# Substitutions in a minibinder against a Bet v I/Major latex protein domain-containing protein

Target sequence: MSLHGKLVSEIEIKCDGDIFYEVYRHRPHHISTMSPNNIQNVDVHEGEWGTVDSVIFWNFIHDGKEVVAKEKVEEIDEENKLIKKKIIEGDILEYYKSFYITVHVETKGENNLVTLIIEYEKKNANVPDPHTFMELILNVTKDIENYHIK

Starting minibinder: GSFKLRAELFPIDEETGKEITIEIVLKYDGKTGELTLDPSINTDEPSEEIKKIAEDNYKDVLKIKKILLKIVN

Computed backbone of the complex, before any changes:
């Protein structure tokens, strides 16, 4: 049985989309200040912030539990403000064969659109689809937005 | 503001061996306040397992709906 799926959320945000993209690309370690109930710590373990092949460590709260993950930045499309990341270590890989997160930001006049994509393959049929991870990322998105609304 | 959520799942139907697409699309138009939720399965005779997967994901989309409405409002 094929165990792969794709979750996509597209939302309009009220803060500057270029600022939102900058946070995720260049200063994700500031997210623990913006969304402290969800993100405990973010650190660069290999390479530099905002670079392809960098490895970013995340300590976060998922389903009420403190967990960790490392992600490798696999793609950056600066023109389209898109970052694709692969989870390479962490508690969730106990349940998923592969797990990718894409953040895509479009700035169209006063309208800013954030697209969040999770692409995954589960290790077995009993593993739930990762809606709770999408919920986490959406809550972080709201907190980043609220931090930058003036 | 508006939002769209799409969940796509690709289980294999054990009875036919074919890959089935389950899609759940949630849309909110912030200008009109219109909200639509459209589940679909690309077979007329889904197995009980396929129905269960669709039902569980539908419930999860409903939970995400609450979060998305807070974000855009």
């Amino acid at each position: 049985m094929s165990l792969h799926g794709k979750l996509v959320s597209e939302i309009e945000i009220k803060c500057d989309g270029d600022i939102f993209y900058e946070v995720y690309r260049h200063r994700p370690h500031h997210i623990s200040t913006m969304s402290p109930n969800n993100i405990q710590n973010v650190d660069v373990h290999e390479g530099e912030w905002g670079t392809v092949d960098s490895v970013i460590f995340w300590n976060f709260i998922h389903d009420g539990k403190e967990v960790v993950a490392k992600e490798k930045v696999e793609e950056i499309d600066e023109e389209n403000k898109l970052i694709k990341k692969k989870i390479i270590e962490g508690d969730i890989l106990e349940y998923y064969k592969s797990f990718y997160i894409t953040v895509h930001v479009e700035t169209k006049g006063e309208n800013n659109l954030v697209t969040l994509i999770i692409e995954y393959e589960k290790k077995n049929a009993n593993v739930p689809d990762p809606h709770t991870f999408m919920e986490l990322i959406l809550n972080v998105t709201k907190d980043i937005e609220n931090y930058h609304i003036k | 503001g508006s939002f769209k959520l799409r969940a796509e799942l690709f289980p294999i139907d054990e009875e036919t061996g074919k890959e089935i697409t389950i899609e759940i699309v949630l849309k909110y138009d912030g200008k009109t306040g219109e909200l639509t939720l459209d589940p679909s399965i690309n077979t007329d005779e889904p197995s009980e397992e396929i129905k269960k997967i669709a039902e569980d994901n539908y419930k999860d989309v409903l939970k995400i709906k609450k979060i998305l409405l807070k974000i855009v409002n």

All structures and effects described here were computed from models of the binding interface rather than measured.

## Phe10Leu

Phe10Leu was predicted to be harmful, so the starting design remained the baseline. In this binder loop, phenylalanine lay against the target's His4 and Gly5. Leucine kept the backbone pairing with His4 but lost that packing and a hydrogen bond to target Ser2. A flat ring probably covers this shallow patch better than a branched side chain.

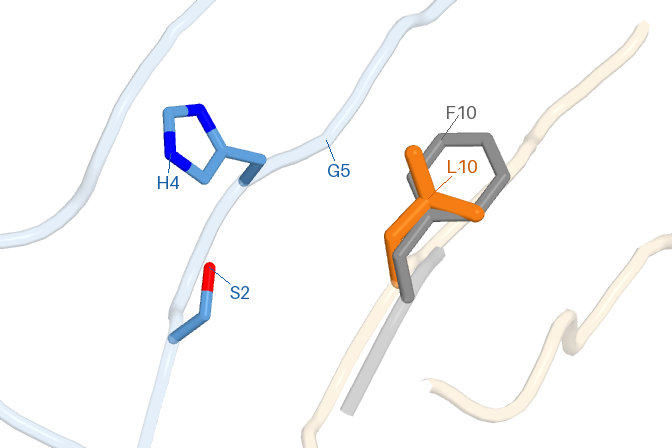
Phe10Leu near target Ser2, His4 and Gly5, with the old side chain gray, the new one orange and target residues blue. Only one of the repeated predictions is pictured each time, with dashes for its possible hydrogen bonds; the description keeps to bonds found in a majority of the models.

## Ile64Thr

Ile64Thr was expected to hurt badly and was dropped. From the binder's helix, isoleucine contacted His131, Met134 and Glu135 on the target's helix. The variant could not be placed reliably, so its contacts are unknown, but a smaller, polar side chain plausibly suits this spot poorly.

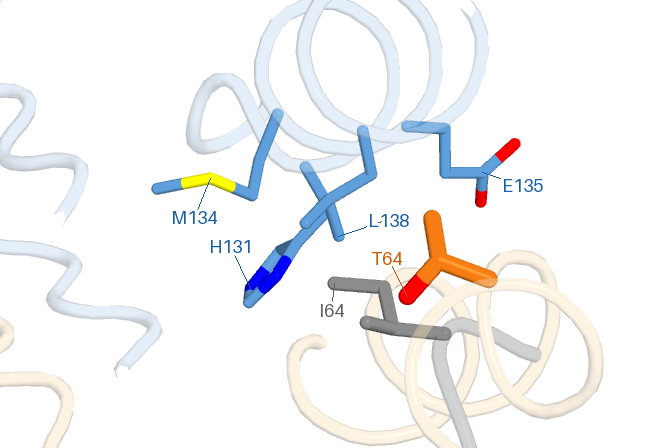
Ile64Thr laid onto the earlier pose, with target His131, Met134, Glu135 and Leu138.

## Ile12Ala

Ile12Ala was predicted to be harmless but no improvement, leaving the baseline unchanged. The loop isoleucine touched target Met1 and Ser2, while alanine reached only Met1. The extra contact at the target's N-terminus apparently added little.

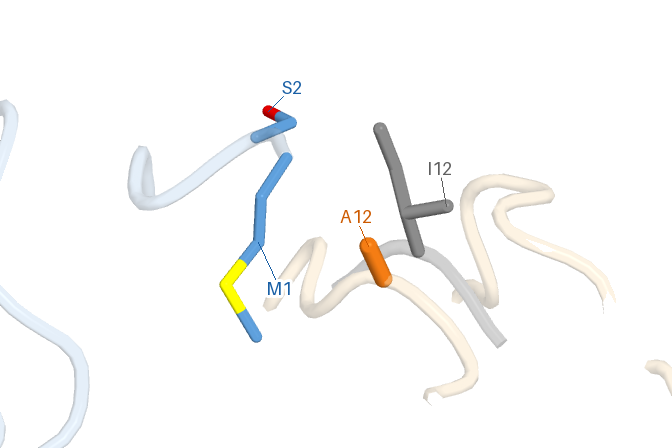
Ile12Ala beside target Met1 and Ser2.

## Asn73Tyr

No real change was expected from Asn73Tyr, and it was not kept. The binder's last residue made a backbone hydrogen bond to target Lys14 either way. Binder Ile67 gained contact with target Leu138 and Asn139, without evident benefit.

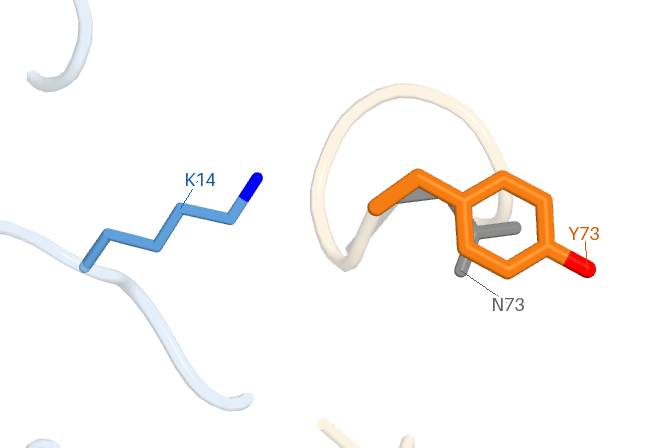
Asn73Tyr beside target Lys14.

## Ile12Leu

Ile12Leu came out neutral in the prediction and was set aside. Leucine only grazed target Met1, where isoleucine had rested against both Met1 and Ser2. Together with the alanine result, this suggested a tolerant loop position.

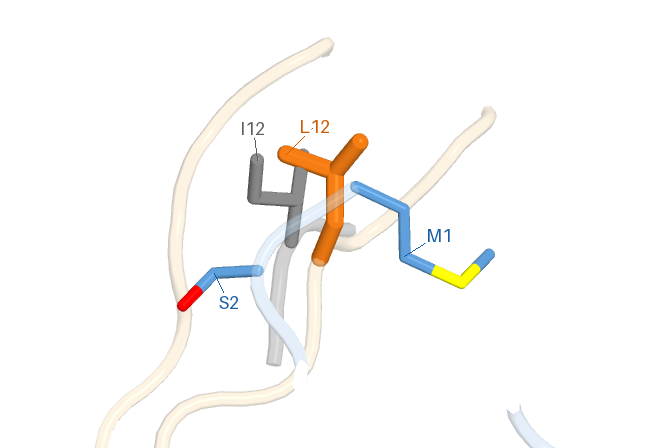
Ile12Leu with target Met1 and Ser2.

## Asp60Ser

Asp60Ser was predicted to be helpful and became the baseline. Both residues sat against target His131 from the binder's helix. Removing a negative charge near the target's acidic Asp129 and Glu135 may have been favorable. Binder Arg6 also no longer sat close to the like-charged target Lys6, although that had happened with Ile12Leu too, without a gain.

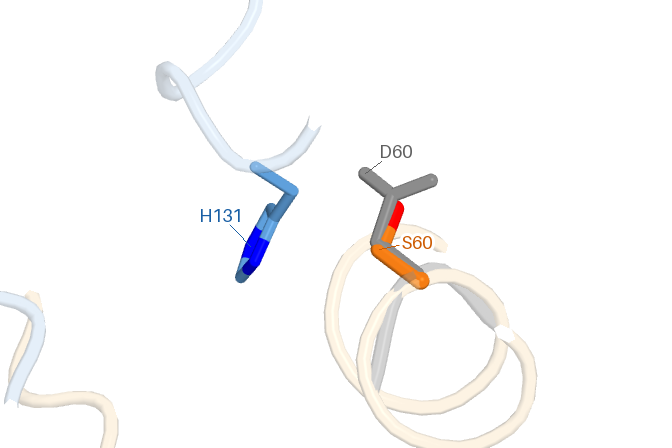
Asp60Ser next to target His131.

## Glu19Met

Glu19Met was expected neither to help nor to hurt, so glutamate stayed. This loop residue had hydrogen-bonded to target His4, whereas methionine found no lasting contact. The bond was probably worth little, as is common where water competes for the same groups.

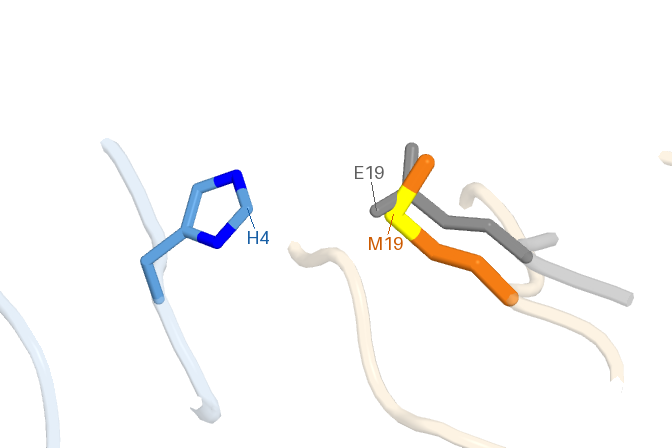
Glu19Met near target His4.

## Ile53Leu

Ile53Leu was expected to help, and it joined Asp60Ser in the baseline. Isoleucine at this helix position had no consistent target contact, while leucine brushed Leu3 and Ala125. Along the helix, binder Glu49, Lys63 and Ile64 gained contact with target Met1, His131 and Leu7, respectively, although binder Asn57 lost its hydrogen bond to target Asp129. Removing a beta-branched side chain may have let the helix settle better.

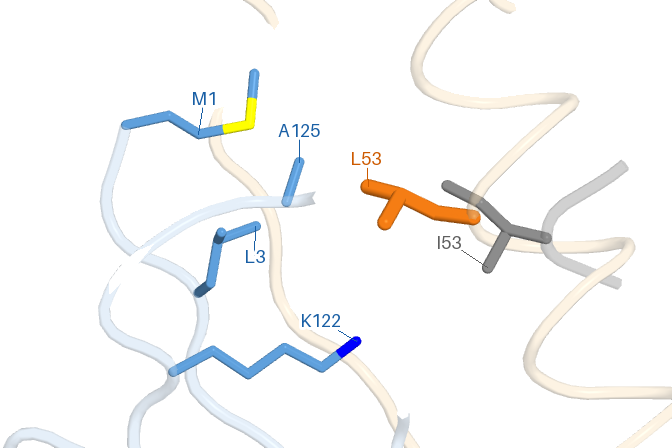
Ile53Leu among target Met1, Leu3, Lys122 and Ala125.

## Lys4Tyr/Ile64Val

The pair Lys4Tyr/Ile64Val was predicted to be harmful and was discarded. On the binder's strand, tyrosine preserved lysine's backbone pairing and packing with target Glu10. On the helix, valine held on to target His131 but lost Leu7 and Met134. The shorter residue 64 was the likelier cause, though neither substitution was tried alone.

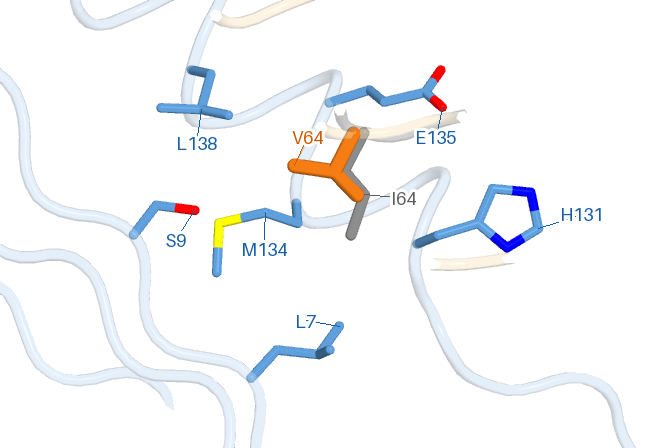
Ile64Val with surrounding target residues, including Leu7, His131 and Met134.

## Ala7Leu/Leu9Gly

Ala7Leu/Leu9Gly was expected to hurt severely, and neither strand substitution was kept. The new leucine pressed against target Leu7 and Asp129, where alanine had only skimmed Lys6 and Leu7. Glycine gave up the contact with target Tyr120, and neighboring binder Phe10 lost its backbone pairing with target His4. Glycine may have loosened the strand, or the larger residue 7 may have crowded it.

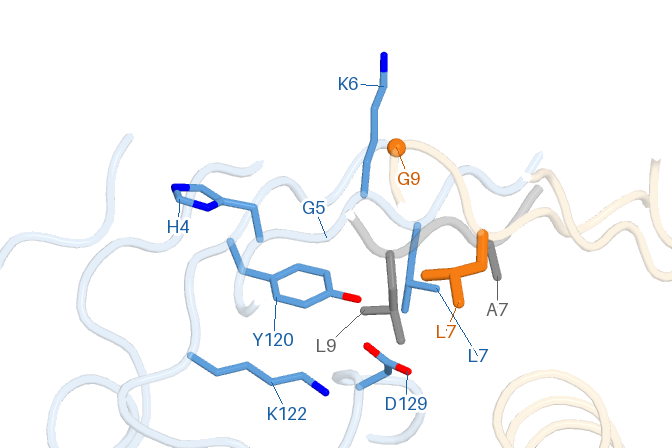
Ala7Leu/Leu9Gly with target residues including His4, Leu7, Tyr120 and Asp129.

## Glu8Trp

Glu8Trp was predicted to be harmless, without earning a place in the baseline. Tryptophan maintained the strand's backbone pairing with target Lys6 and added packing against Lys6 and Val8. Covering more of this face of the sheet apparently brought no net benefit.

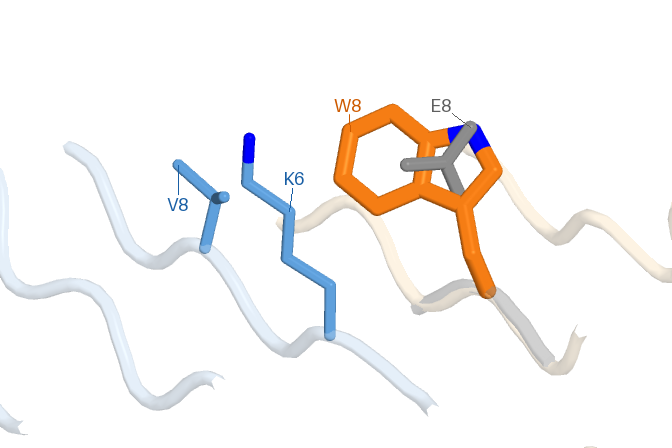
Glu8Trp beside target Lys6 and Val8.

## Lys4Met/Leu53Lys

Little difference was expected from Lys4Met/Leu53Lys, and the baseline stood. Methionine reproduced the strand's contacts with target Glu10. On the helix, Lys53 traded leucine's light contacts for a position near the target's similarly charged Lys122. New contacts elsewhere, such as binder Leu5 with target Ser9, may have offset any repulsion.

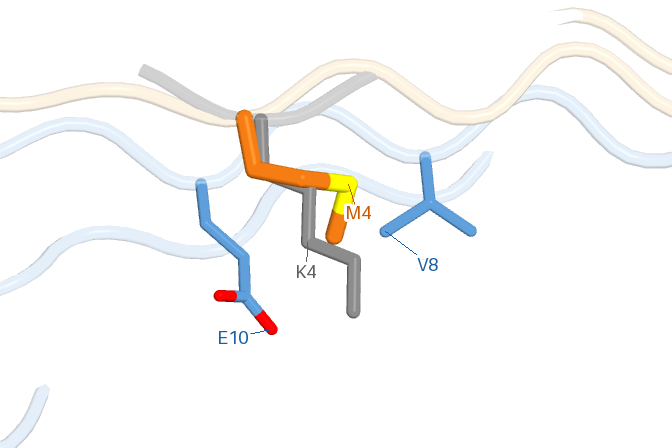
Lys4Met near target Val8 and Glu10.

## Lys63Met

Lys63Met was expected to hurt and was not adopted. The helix lysine lay along target His131, but methionine merely grazed Glu135, and binder Ile67 lost touch with target Leu138. Besides its packing, lysine's positive charge may suit this acidic part of the target.

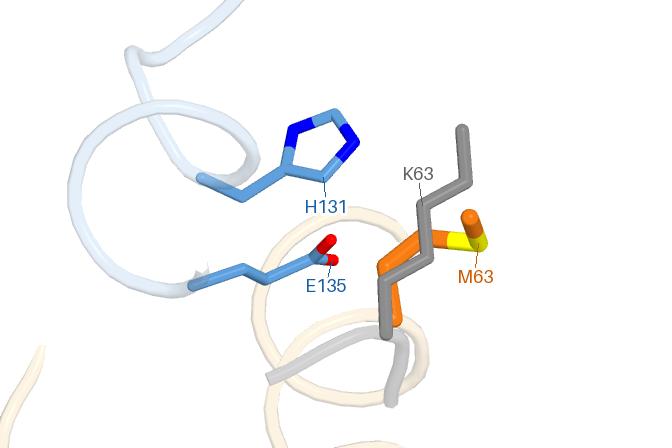
Lys63Met with target His131 and Glu135.

## Leu9Phe/Lys63Gln

Predicted to be harmful, Leu9Phe/Lys63Gln was left behind. On the strand, phenylalanine contacted target Leu7 and Asp129 instead of Tyr120. Glutamine stayed against target His131 and added a hydrogen bond to it, but binder Ser60 and Ile64 lost contact with target His131 and Met134, respectively. Disturbed helix packing could explain the result, with either substitution responsible.

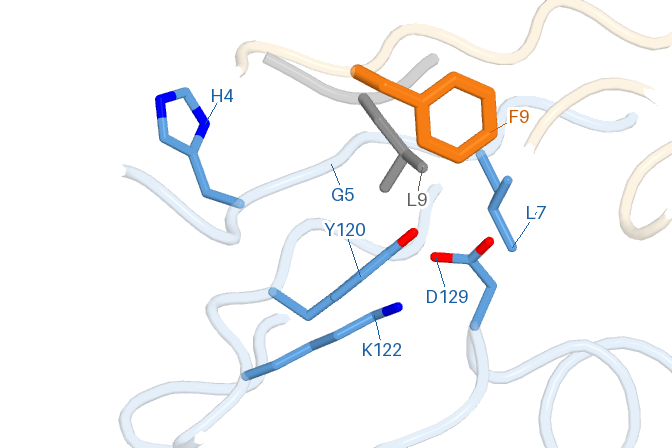
Leu9Phe among target residues including Leu7, Tyr120 and Asp129.

## Lys63Asn/Ile71Pro

Lys63Asn/Ile71Pro was expected to hurt, so the baseline was retained. Asparagine exchanged packing against target His131 for a hydrogen bond to Glu135. Proline lost isoleucine's contacts with target Leu138 and Lys142, including the backbone hydrogen bond to Lys142. Lacking an amide hydrogen, proline may have frayed the end of the helix, though its effect was not isolated.

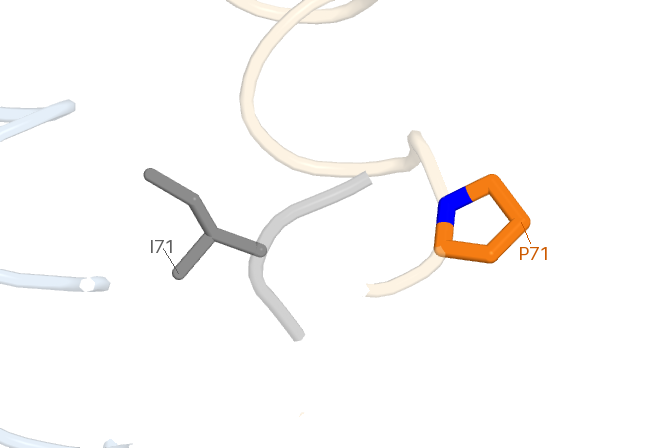
Ile71Pro, with the old binder laid onto the new pose.

## Glu8Arg/Leu9Phe

Glu8Arg/Leu9Phe was predicted to be harmless overall and was not carried forward. The pose moved and the strand changed register: binder residue 8 paired with target Val8 instead of Lys6, and binder Lys4 with target Glu12 instead of Glu10. Arginine formed a salt bridge with target Glu10, while phenylalanine left target Tyr120 for Leu7, Asp129 and His131. The result therefore said little about either substitution in the original pose.

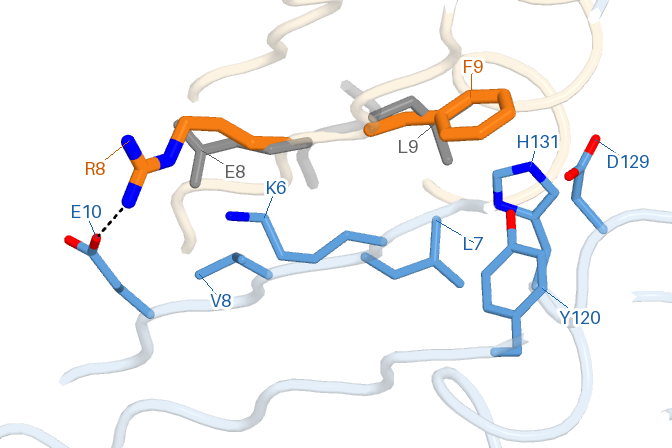
Glu8Arg/Leu9Phe, with the old binder laid onto the new pose, near target residues including Val8, Glu10, Tyr120 and Asp129.

## Glu8Gln

The prediction for Glu8Gln was that it would hurt, and glutamate remained. The strand's backbone pairing with target Lys6 survived, while distant binder Ile71 lost its hydrogen bond to target Lys142. The local contacts did not explain the outcome, and charge loss alone seemed insufficient because tryptophan had been tolerated.

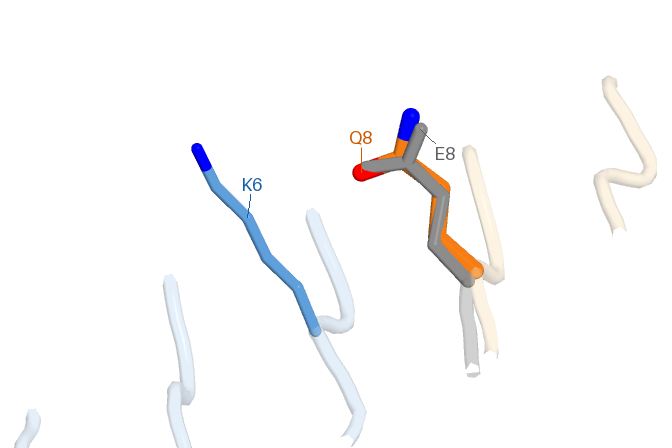
Glu8Gln beside target Lys6.

## Asn57Leu/Ile67Val

Asn57Leu/Ile67Val was predicted to be helpful, and both helix substitutions entered the baseline. Leucine rested against target Asp129, which asparagine had scarcely reached, while valine kept isoleucine's contacts with target Glu135 and Leu138. Closer packing and leucine's greater helix propensity could account for the gain, but the pair was only evaluated together.

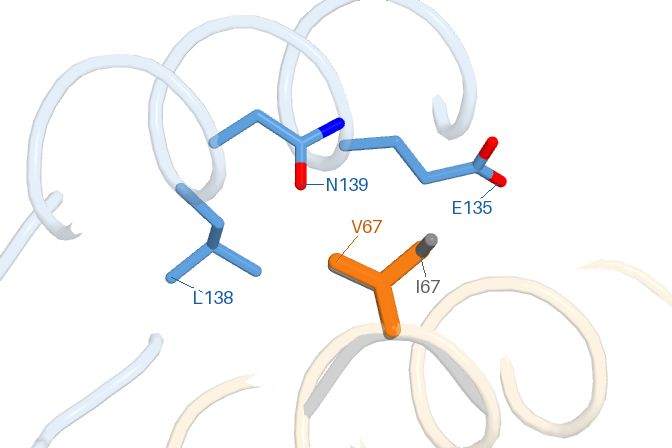
Ile67Val near target Glu135, Leu138 and Asn139.

## Ile53Leu/Asn57Leu/Asp60Ser/Ile67Val

The best design carried these four substitutions. Together they were expected to help greatly relative to the start, and the interface was modelled with confidence.

Final minibinder: GSFKLRAELFPIDEETGKEITIEIVLKYDGKTGELTLDPSINTDEPSEEIKKLAEDLYKSVLKIKKVLLKIVN

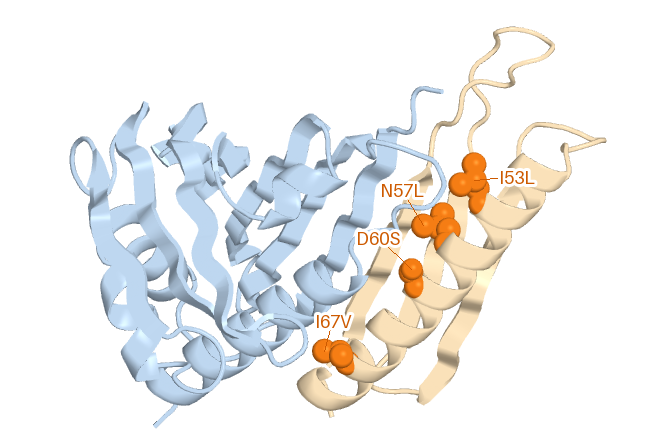
The final complex, with the target pale blue, the binder pale orange and the side chains that differ from the start as orange spheres.

## What this target wants from a binder

The predictions favored a binder strand that extends the target's sheet, with binder residues 4, 6, 8 and 10 pairing through the backbone with target Glu10, Val8, Lys6 and His4. Side chains at 4 and 8 had some freedom, although Gln8 fared worse. An aromatic ring was preferred over leucine at 10, and no variant that replaced Ala7 or Leu9 improved the design.

The binder's helix carried the rest of the interface. The models favored a full-sized hydrophobic Ile64 against target His131 and Met134, supported by a small, neutral Ser60 and a long, positive Lys63. Aliphatic residues at 67, 68 and 71 covered target Leu138, while leucines at 53 and 57 met target Leu3 and Asp129.

The predictions argued against a smaller or polar residue 64 and against replacing Lys63. Glycine at 9 and proline at 71 also looked risky, though both were seen only in paired substitutions. Changes at loop positions 12, 19 and 73 made little predicted difference.